Client: The target is a lumazine-binding protein from Pseudomonadota.

Its sequence is: MTSHIKPIATSEYDAVIEAAQAYIDGYRAGDIAGIERAFHKDSVMWGYSGNDLLQGPATPVFASFFKSLGASPNVRSRLDILAIAPTAAVVRVDMENDVMGASFHDFLSLLKIDGQWKIISKIFQRYS

The starting minibinder is: MSVAERMEARLKEFRARFSKVRITPDQTGYAIVAFMRADYLIDKVRKLADEGKEGEEYQKYVDEFKKLDKDVEKFLKRVERESRELEEAEQ

The two are predicted to dock like this:
Amino acid sequence: MTSHIKPIATSEYDAVIEAAQAYIDGYRAGDIAGIERAFHKDSVMWGYSGNDLLQGPATPVFASFFKSLGASPNVRSRLDILAIAPTAAVVRVDMENDVMGASFHDFLSLLKIDGQWKIISKIFQRYS
Amino acid sequence: MSVAERMEARLKEFRARFSKVRITPDQTGYAIVAFMRADYLIDKVRKLADEGKEGEEYQKYVDEFKKLDKDVEKFLKRVERESRELEEAEQ
Repeated sequence: MTSHIKPIATSEYDAVIEAAQAYIDGYRAGDIAGIERAFHKDSVMWGYSGNDLLQGPATPVFASFFKSLGASPNVRSRLDILAIAPTAAVVRVDMENDVMGASFHDFLSLLKIDGQWKIISKIFQRYS
Repeated sequence: MSVAERMEARLKEFRARFSKVRITPDQTGYAIVAFMRADYLIDKVRKLADEGKEGEEYQKYVDEFKKLDKDVEKFLKRVERESRELEEAEQ
């Protein structure tokens, strides 16, 4: 009987936040290597820009974004863990003032793969 | 029709054509970012026009959209051709 064992150590919360923060740091710096460390290679994104539904592979979209527009050095951000389990988590990211002056909400789905938290999907709403 | 409205119509045409083609992950990434850039430029042009500020800054965004339009048109023509060729080869 393991009903009294704490299933999620506080360090796992820290690790999930660190993984999501790595995404924000990569976005701020325009650093595709940083994005590739945070996102799983097969990760996807789905979301709305206005009324348009956008769907694609996450890292190619970031790579194209950085190539075209560069870094977002003045982005402001907030992270909130919405859900956590031993190997799965959901993080809400609020970002404001990227290189295009845009803001967005992300819901990141993360899995713990080979001991590392990786973003497997980004669901988002982009604001002008 | 205002300039911004013509740009919106052009972008709507691009989105419709994009929805009918088969593309790679890198091409999808290009298209998504190109559409975000188009939306940004349309918004800037509309805002400046609404404020009566149709000077150099306004013209800069209009010219940038014209360059993007040419780039996206070239991209879509290539992808449309490649998509047709793939479909024909599978028959």

Consultant: None of these binders has been made or tested; their structures and binding effects are all predictions.

Client: The first design changes R to Q at position 37, in the binder's second helix. R37 only grazes the target's S68, L69 and M100. Does the mutation hurt predicted binding?

Consultant: No, it is essentially unchanged. Q37 rests against the target's L69, and arginine's charge seems dispensable here. The starting design remains the baseline, the best so far, on which the next mutation is made.

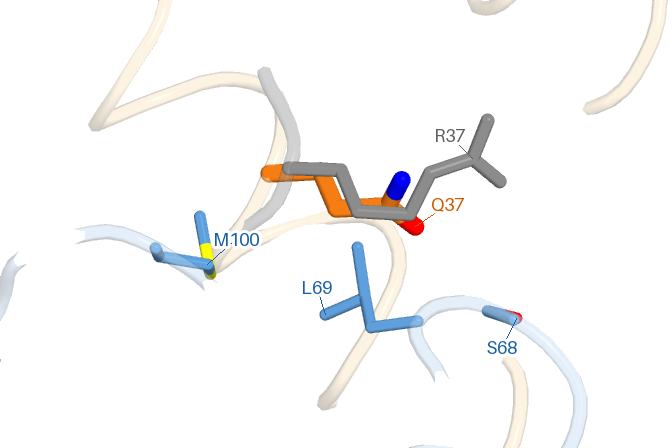
R to Q at position 37, with the old side chain gray, the new one orange, and target residues S68, L69 and M100 blue. These views use one predicted model apiece and draw its polar contacts as dashes; a bond that most other predictions lack is treated as absent in the text.

Client: In the same helix, V33 sits against the target's S64 and F65. Would V to T at position 33 be expected to raise or lower binding?

Consultant: Lower it, most likely. T33 keeps both contacts and adds hydrogen bonds to S64 and the backbone of F65. These may not repay the cost of taking a hydroxyl out of water.

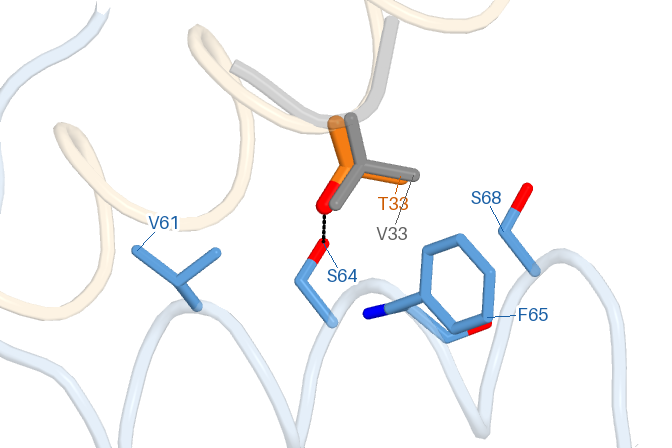
V to T at position 33, with target residues V61, S64, F65 and S68.

Client: And V to H at position 33, replacing that same valine: is predicted binding stronger or weaker?

Consultant: Much weaker. No reliable bound structure emerges, so there are no contacts to interpret. Histidine may be too bulky for the spot.

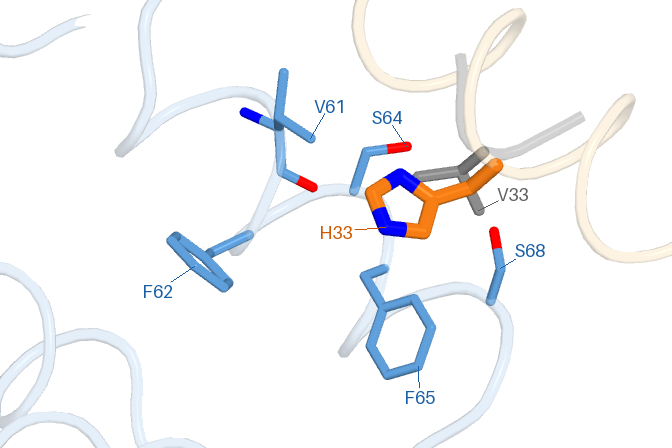
V to H at position 33, with target residues V61, F62, S64, F65 and S68.

Client: D26, early in the second helix, just brushes the target's P60. Does modelled binding survive D to Y at position 26 intact?

Consultant: No, it weakens. Y26 lies against P60, and the binder's M36 reaches the target's L54. These added contacts do not explain the loss.

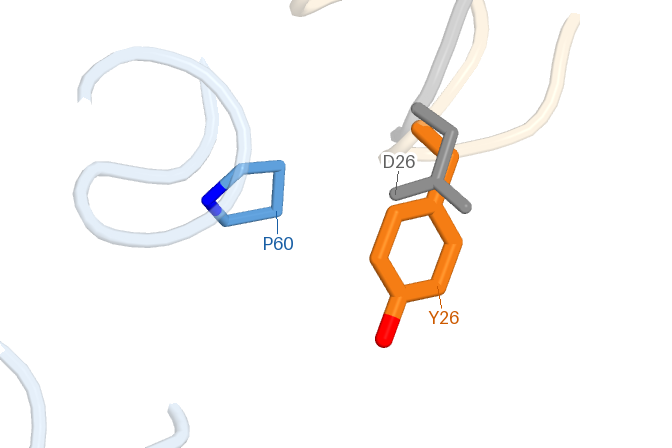
D to Y at position 26, with target residue P60.

Client: M36, midway along that helix, contacts the target's F65 and R126. Does M to G at position 36 hurt?

Consultant: Yes, predicted binding falls sharply, and the binder cannot be placed with confidence. Glycine removes a long nonpolar side chain and tends to loosen helices; either could contribute.

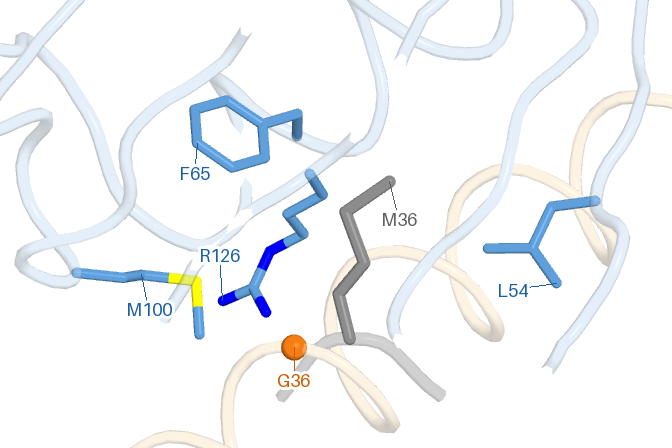
M to G at position 36, with target residues L54, F65, M100 and R126.

Client: One turn along, Y40 leans on the target's M100. Should we expect Y to H at position 40 to raise or lower binding?

Consultant: Raise it, most likely, and this becomes the baseline. H40 still meets M100, while the binder's I32, F35 and D39 gain contacts with the target's Q55, L54 and D52, respectively. Removing the large tyrosine may let the helix settle closer.

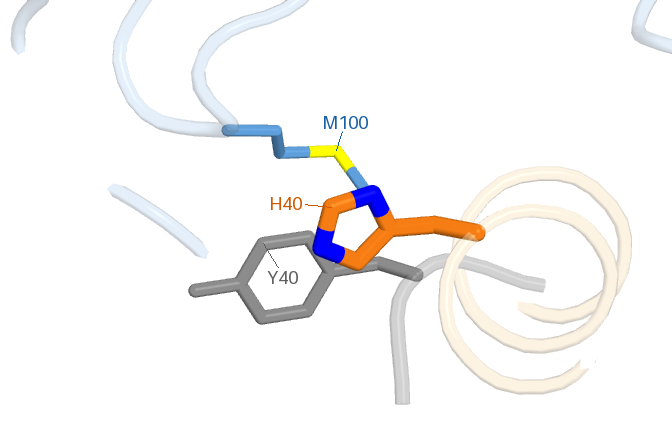
Y to H at position 40, with target residue M100.

Client: The binder's F35 now touches the target's L54. With F to D at position 35, is predicted binding stronger or weaker?

Consultant: Neither; about equal. D35 touches the target's L54 and D52, despite sharing the latter's negative charge. The aromatic ring appears to contribute little.

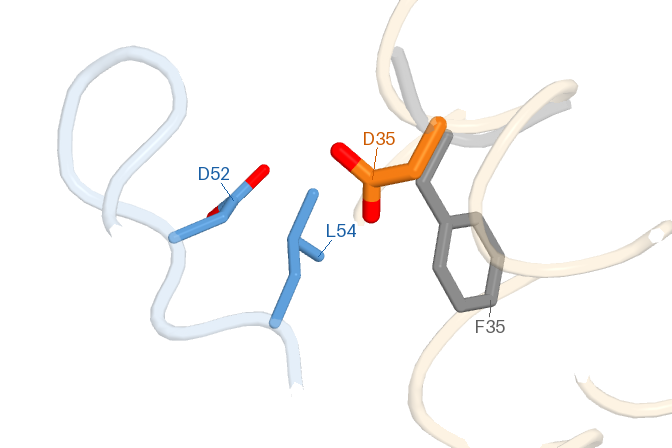
F to D at position 35, with target residues D52 and L54.

Client: H to A at position 40 removes the ring lying against the target's M100. Does binding hold up in the prediction?

Consultant: Yes, it is intact, though the baseline keeps H40. A40 hardly reaches the target's M100 and R126, while the binder's D43 gains a salt bridge to R126. This suggests that losing tyrosine matters more than having histidine.

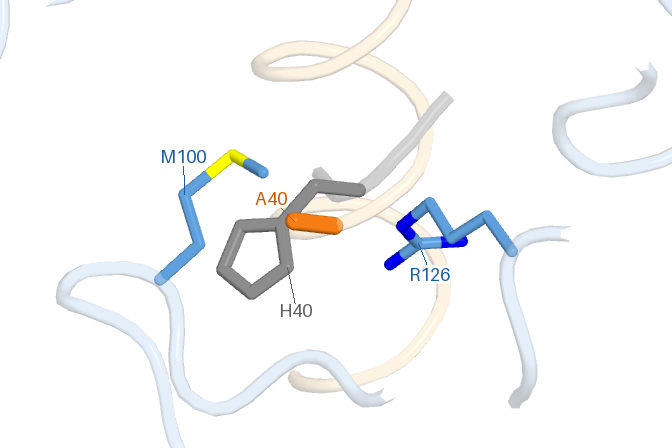
H to A at position 40, with target residues M100 and R126.

Client: D43, farther along the second helix, hydrogen-bonds to the target's S128. Does D to H at position 43 harm predicted binding?

Consultant: No, it stays much the same. H43 rests against S128 instead, so that hydrogen bond looks optional.

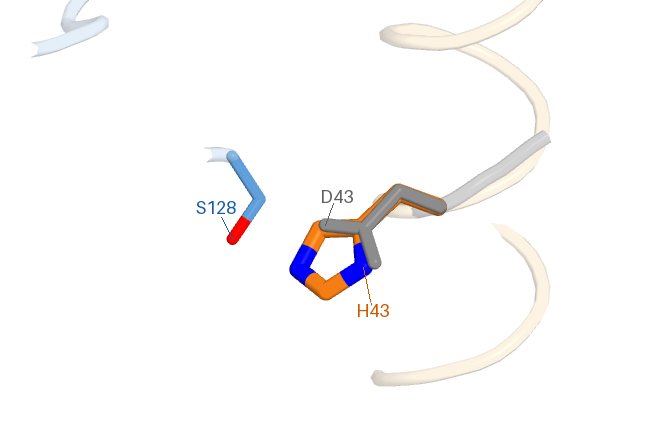
D to H at position 43, with target residue S128.

Client: The binder's T28 contacts P57 on a target strand. Would T to S at position 28 be expected to move binding up or down?

Consultant: Neither; it would likely stay level. Lacking threonine's methyl group, S28 only skims the target's Q55, G56 and P57. That methyl contact is probably minor.

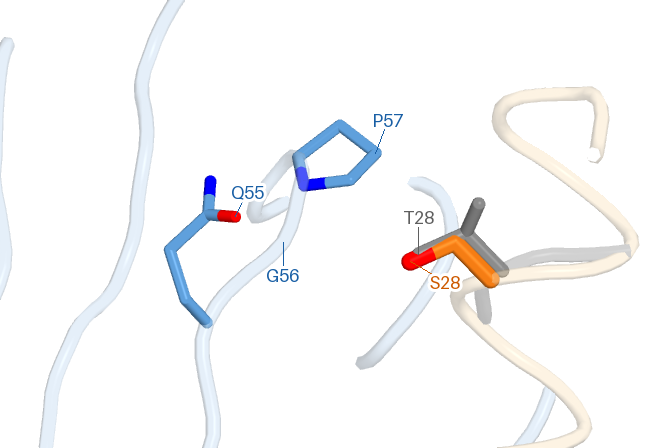
T to S at position 28, with target residues Q55, G56 and P57.

Client: With H40 in place, the binder's V33 touches the target's V61, S64 and F65. Is V to T at position 33 stronger or weaker on this baseline?

Consultant: Neither; predicted binding is about equal. T33 again hydrogen-bonds to S64 and the backbone of F65, but lacks the V61 contact. Its cost seems to depend on the surrounding interface, and on neither baseline do those bonds bring a gain.

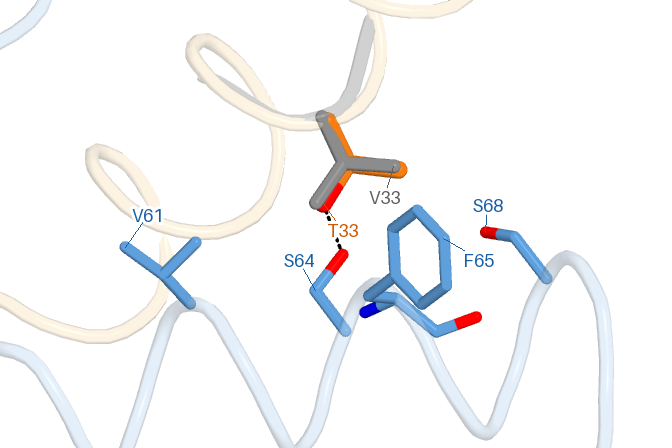
V to T at position 33, with target residues V61, S64, F65 and S68.

Client: I32, in the second helix, nestles against the target's L54, Q55 and V61. Does modelled binding survive I to L at position 32?

Consultant: Yes, intact. L32 meets the same three residues, as seems reasonable for an equally large nonpolar side chain.

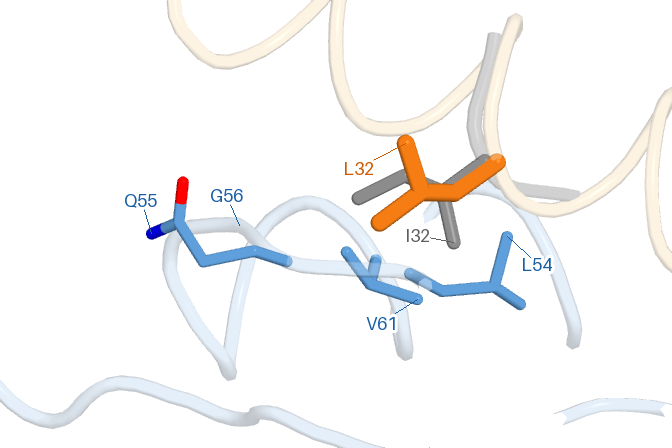
I to L at position 32, with target residues L54, Q55, G56 and V61.

Client: The binder's D39 hydrogen-bonds to the target's S49 and touches its D52, another negative residue. Does D to F at position 39 hurt?

Consultant: No, predicted binding is essentially unchanged. F39 lies against the target's S49 and G50. Relief from charge repulsion may offset the lost hydrogen bond.

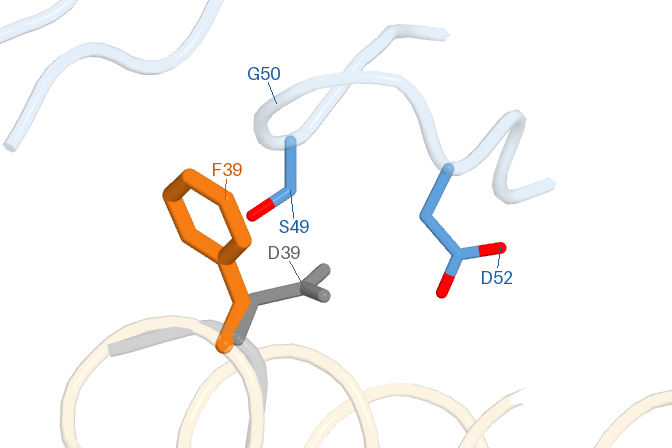
D to F at position 39, with target residues S49, G50 and D52.

Client: Back to the binder's R37, in faint contact with the target's S68, L69 and M100. Would R to F at position 37 raise or lower predicted binding?

Consultant: Lower it, most likely. F37 meets L69, but so does the harmless glutamine, so that contact cannot explain the drop. Perhaps a rigid ring fits less well than a flexible chain.

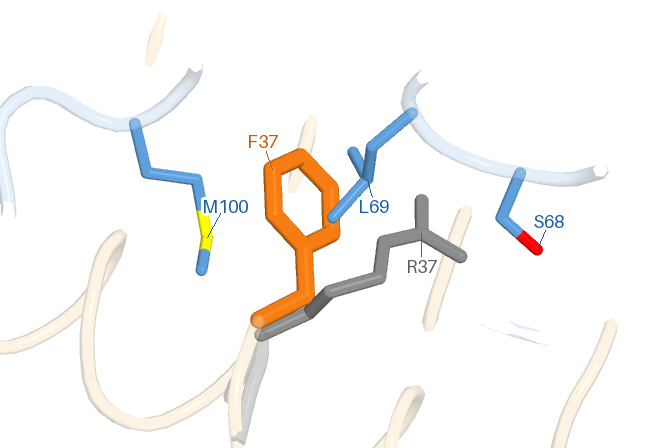
R to F at position 37, with target residues S68, L69 and M100.

Client: I to F at position 32 replaces the isoleucine beside the target's L54, Q55 and V61. Stronger or weaker?

Consultant: Stronger, by prediction, so F32 joins H40 in the baseline. The ring keeps those contacts and adds the target's M45, G56 and F124. The binder's M36 also gains the target's M100, F104 and F124. Phenylalanine probably fills a largely nonpolar hollow that isoleucine and leucine leave partly empty.

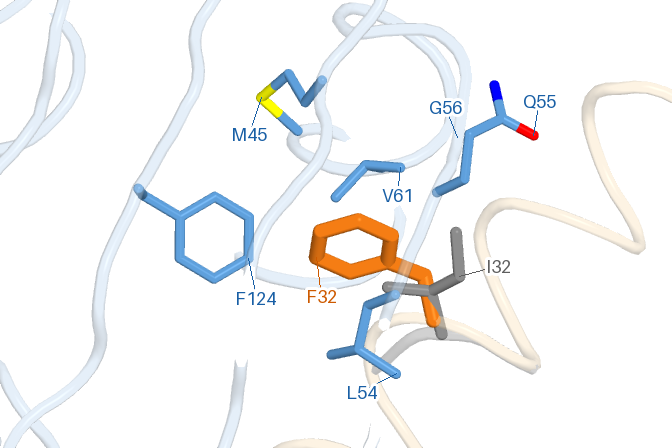
I to F at position 32, with target residues M45, L54, Q55, G56, V61 and F124.

Client: In the binder's first helix, R15 hydrogen-bonds to the backbone of the target's L53. Does predicted binding withstand R to M at position 15?

Consultant: Yes, it holds steady. M15 gives up that bond and rests against the target's D52, suggesting that neither the bond nor the positive charge is essential.

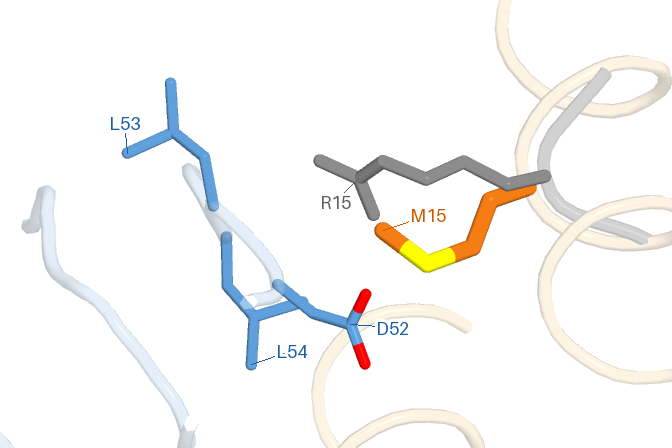
R to M at position 15, with target residues D52, L53 and L54.

Client: In this baseline, the binder's R37 leans on the target's L69. Does R to M at position 37 hurt modelled binding?

Consultant: No, it is about the same. M37 keeps the L69 contact, consistent with this position accepting flexible side chains, charged or not.

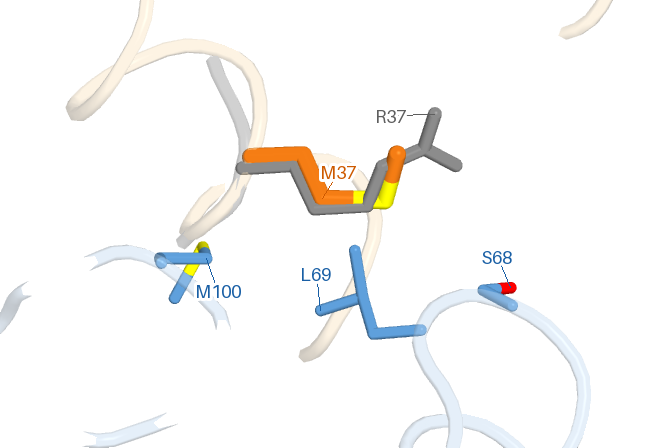
R to M at position 37, with target residues S68, L69 and M100.

Client: The binder's G29 lightly brushes P60, V61 and S64 on a target helix. Would G to E at position 29 be expected to raise or lower binding?

Consultant: Lower it, most likely by a lot. E29 presses against P60 and V61, while the binder's T28 loses the target's P57 and its V33 loses V61. Glutamate probably wedges apart surfaces that glycine allows to approach closely.

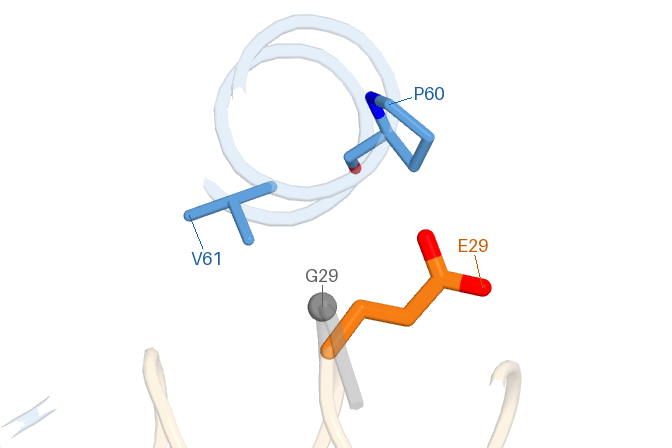
G to E at position 29, with target residues P60 and V61.

Client: The binder's D39 now touches the target's S49 and D52, still hydrogen-bonded to the first and sharing the second's charge. Does predicted binding survive D to Y at position 39?

Consultant: Yes, intact. Y39 contacts the target's S49, G50 and D52 and hydrogen-bonds to D52, but the binder's M36 loses the target's L54 and F104. The gains and losses may cancel, and D39 stays.

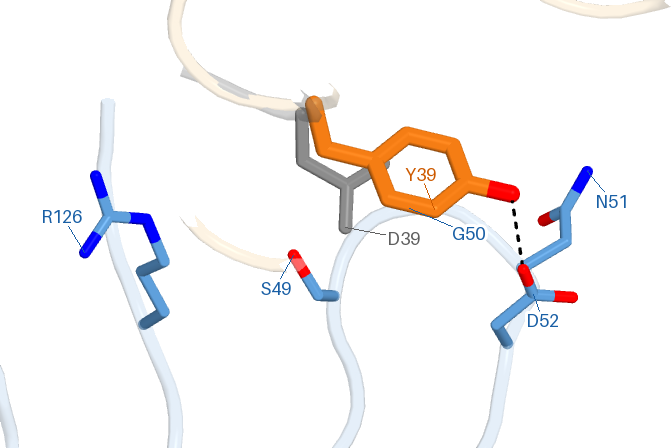
D to Y at position 39, with target residues S49, G50, N51, D52 and R126.

Client: Which design is best overall?

Consultant: The one combining Y to H at position 40 with I to F at position 32. Its predicted binding is far better than the starting design's, and its interface is modelled with confidence.

Its sequence is: MSVAERMEARLKEFRARFSKVRITPDQTGYAFVAFMRADHLIDKVRKLADEGKEGEEYQKYVDEFKKLDKDVEKFLKRVERESRELEEAEQ

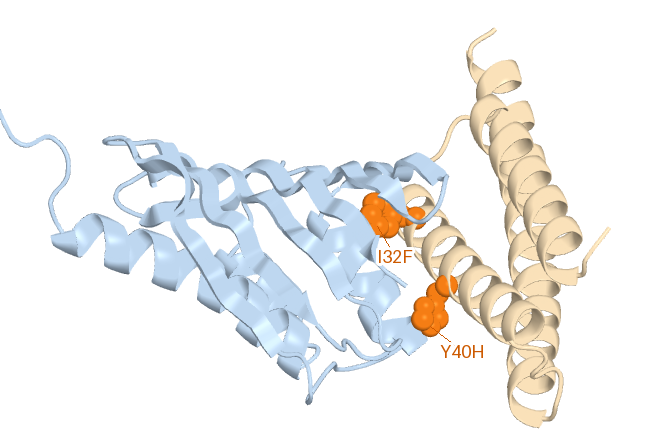
The whole final complex, with the target pale blue, the binder pale orange and the side chains that differ from the start as orange spheres.

Client: So what does this target want from a binder?

Consultant: The predictions favor a closely fitting, mostly nonpolar face on the binder's second helix, centered on positions 29, 32, 33 and 36. At 32, they prefer phenylalanine, which reaches the target's M45 and F124 as well as L54 and V61. At 36, they favor keeping methionine, which spans the target's L54, M100, F104, F124 and R126. Facing the target helix that carries V61 and S64, small residues fare best: glycine at 29 and valine at 33. At 40, histidine is preferred to tyrosine, and alanine does about as well as histidine.

Binder positions 15, 28, 35, 39 and 43 tolerate the mutations tried, and 37 accepts flexible side chains. The predictions argue against glutamate at 29, histidine at 33 and glycine at 36 above all, and also against tyrosine at 26 and phenylalanine at 37. Threonine at 33 is neutral at best. An added hydrogen bond or contact does not by itself improve predicted binding; what seems to count is filling the available nonpolar space without pushing the helix away.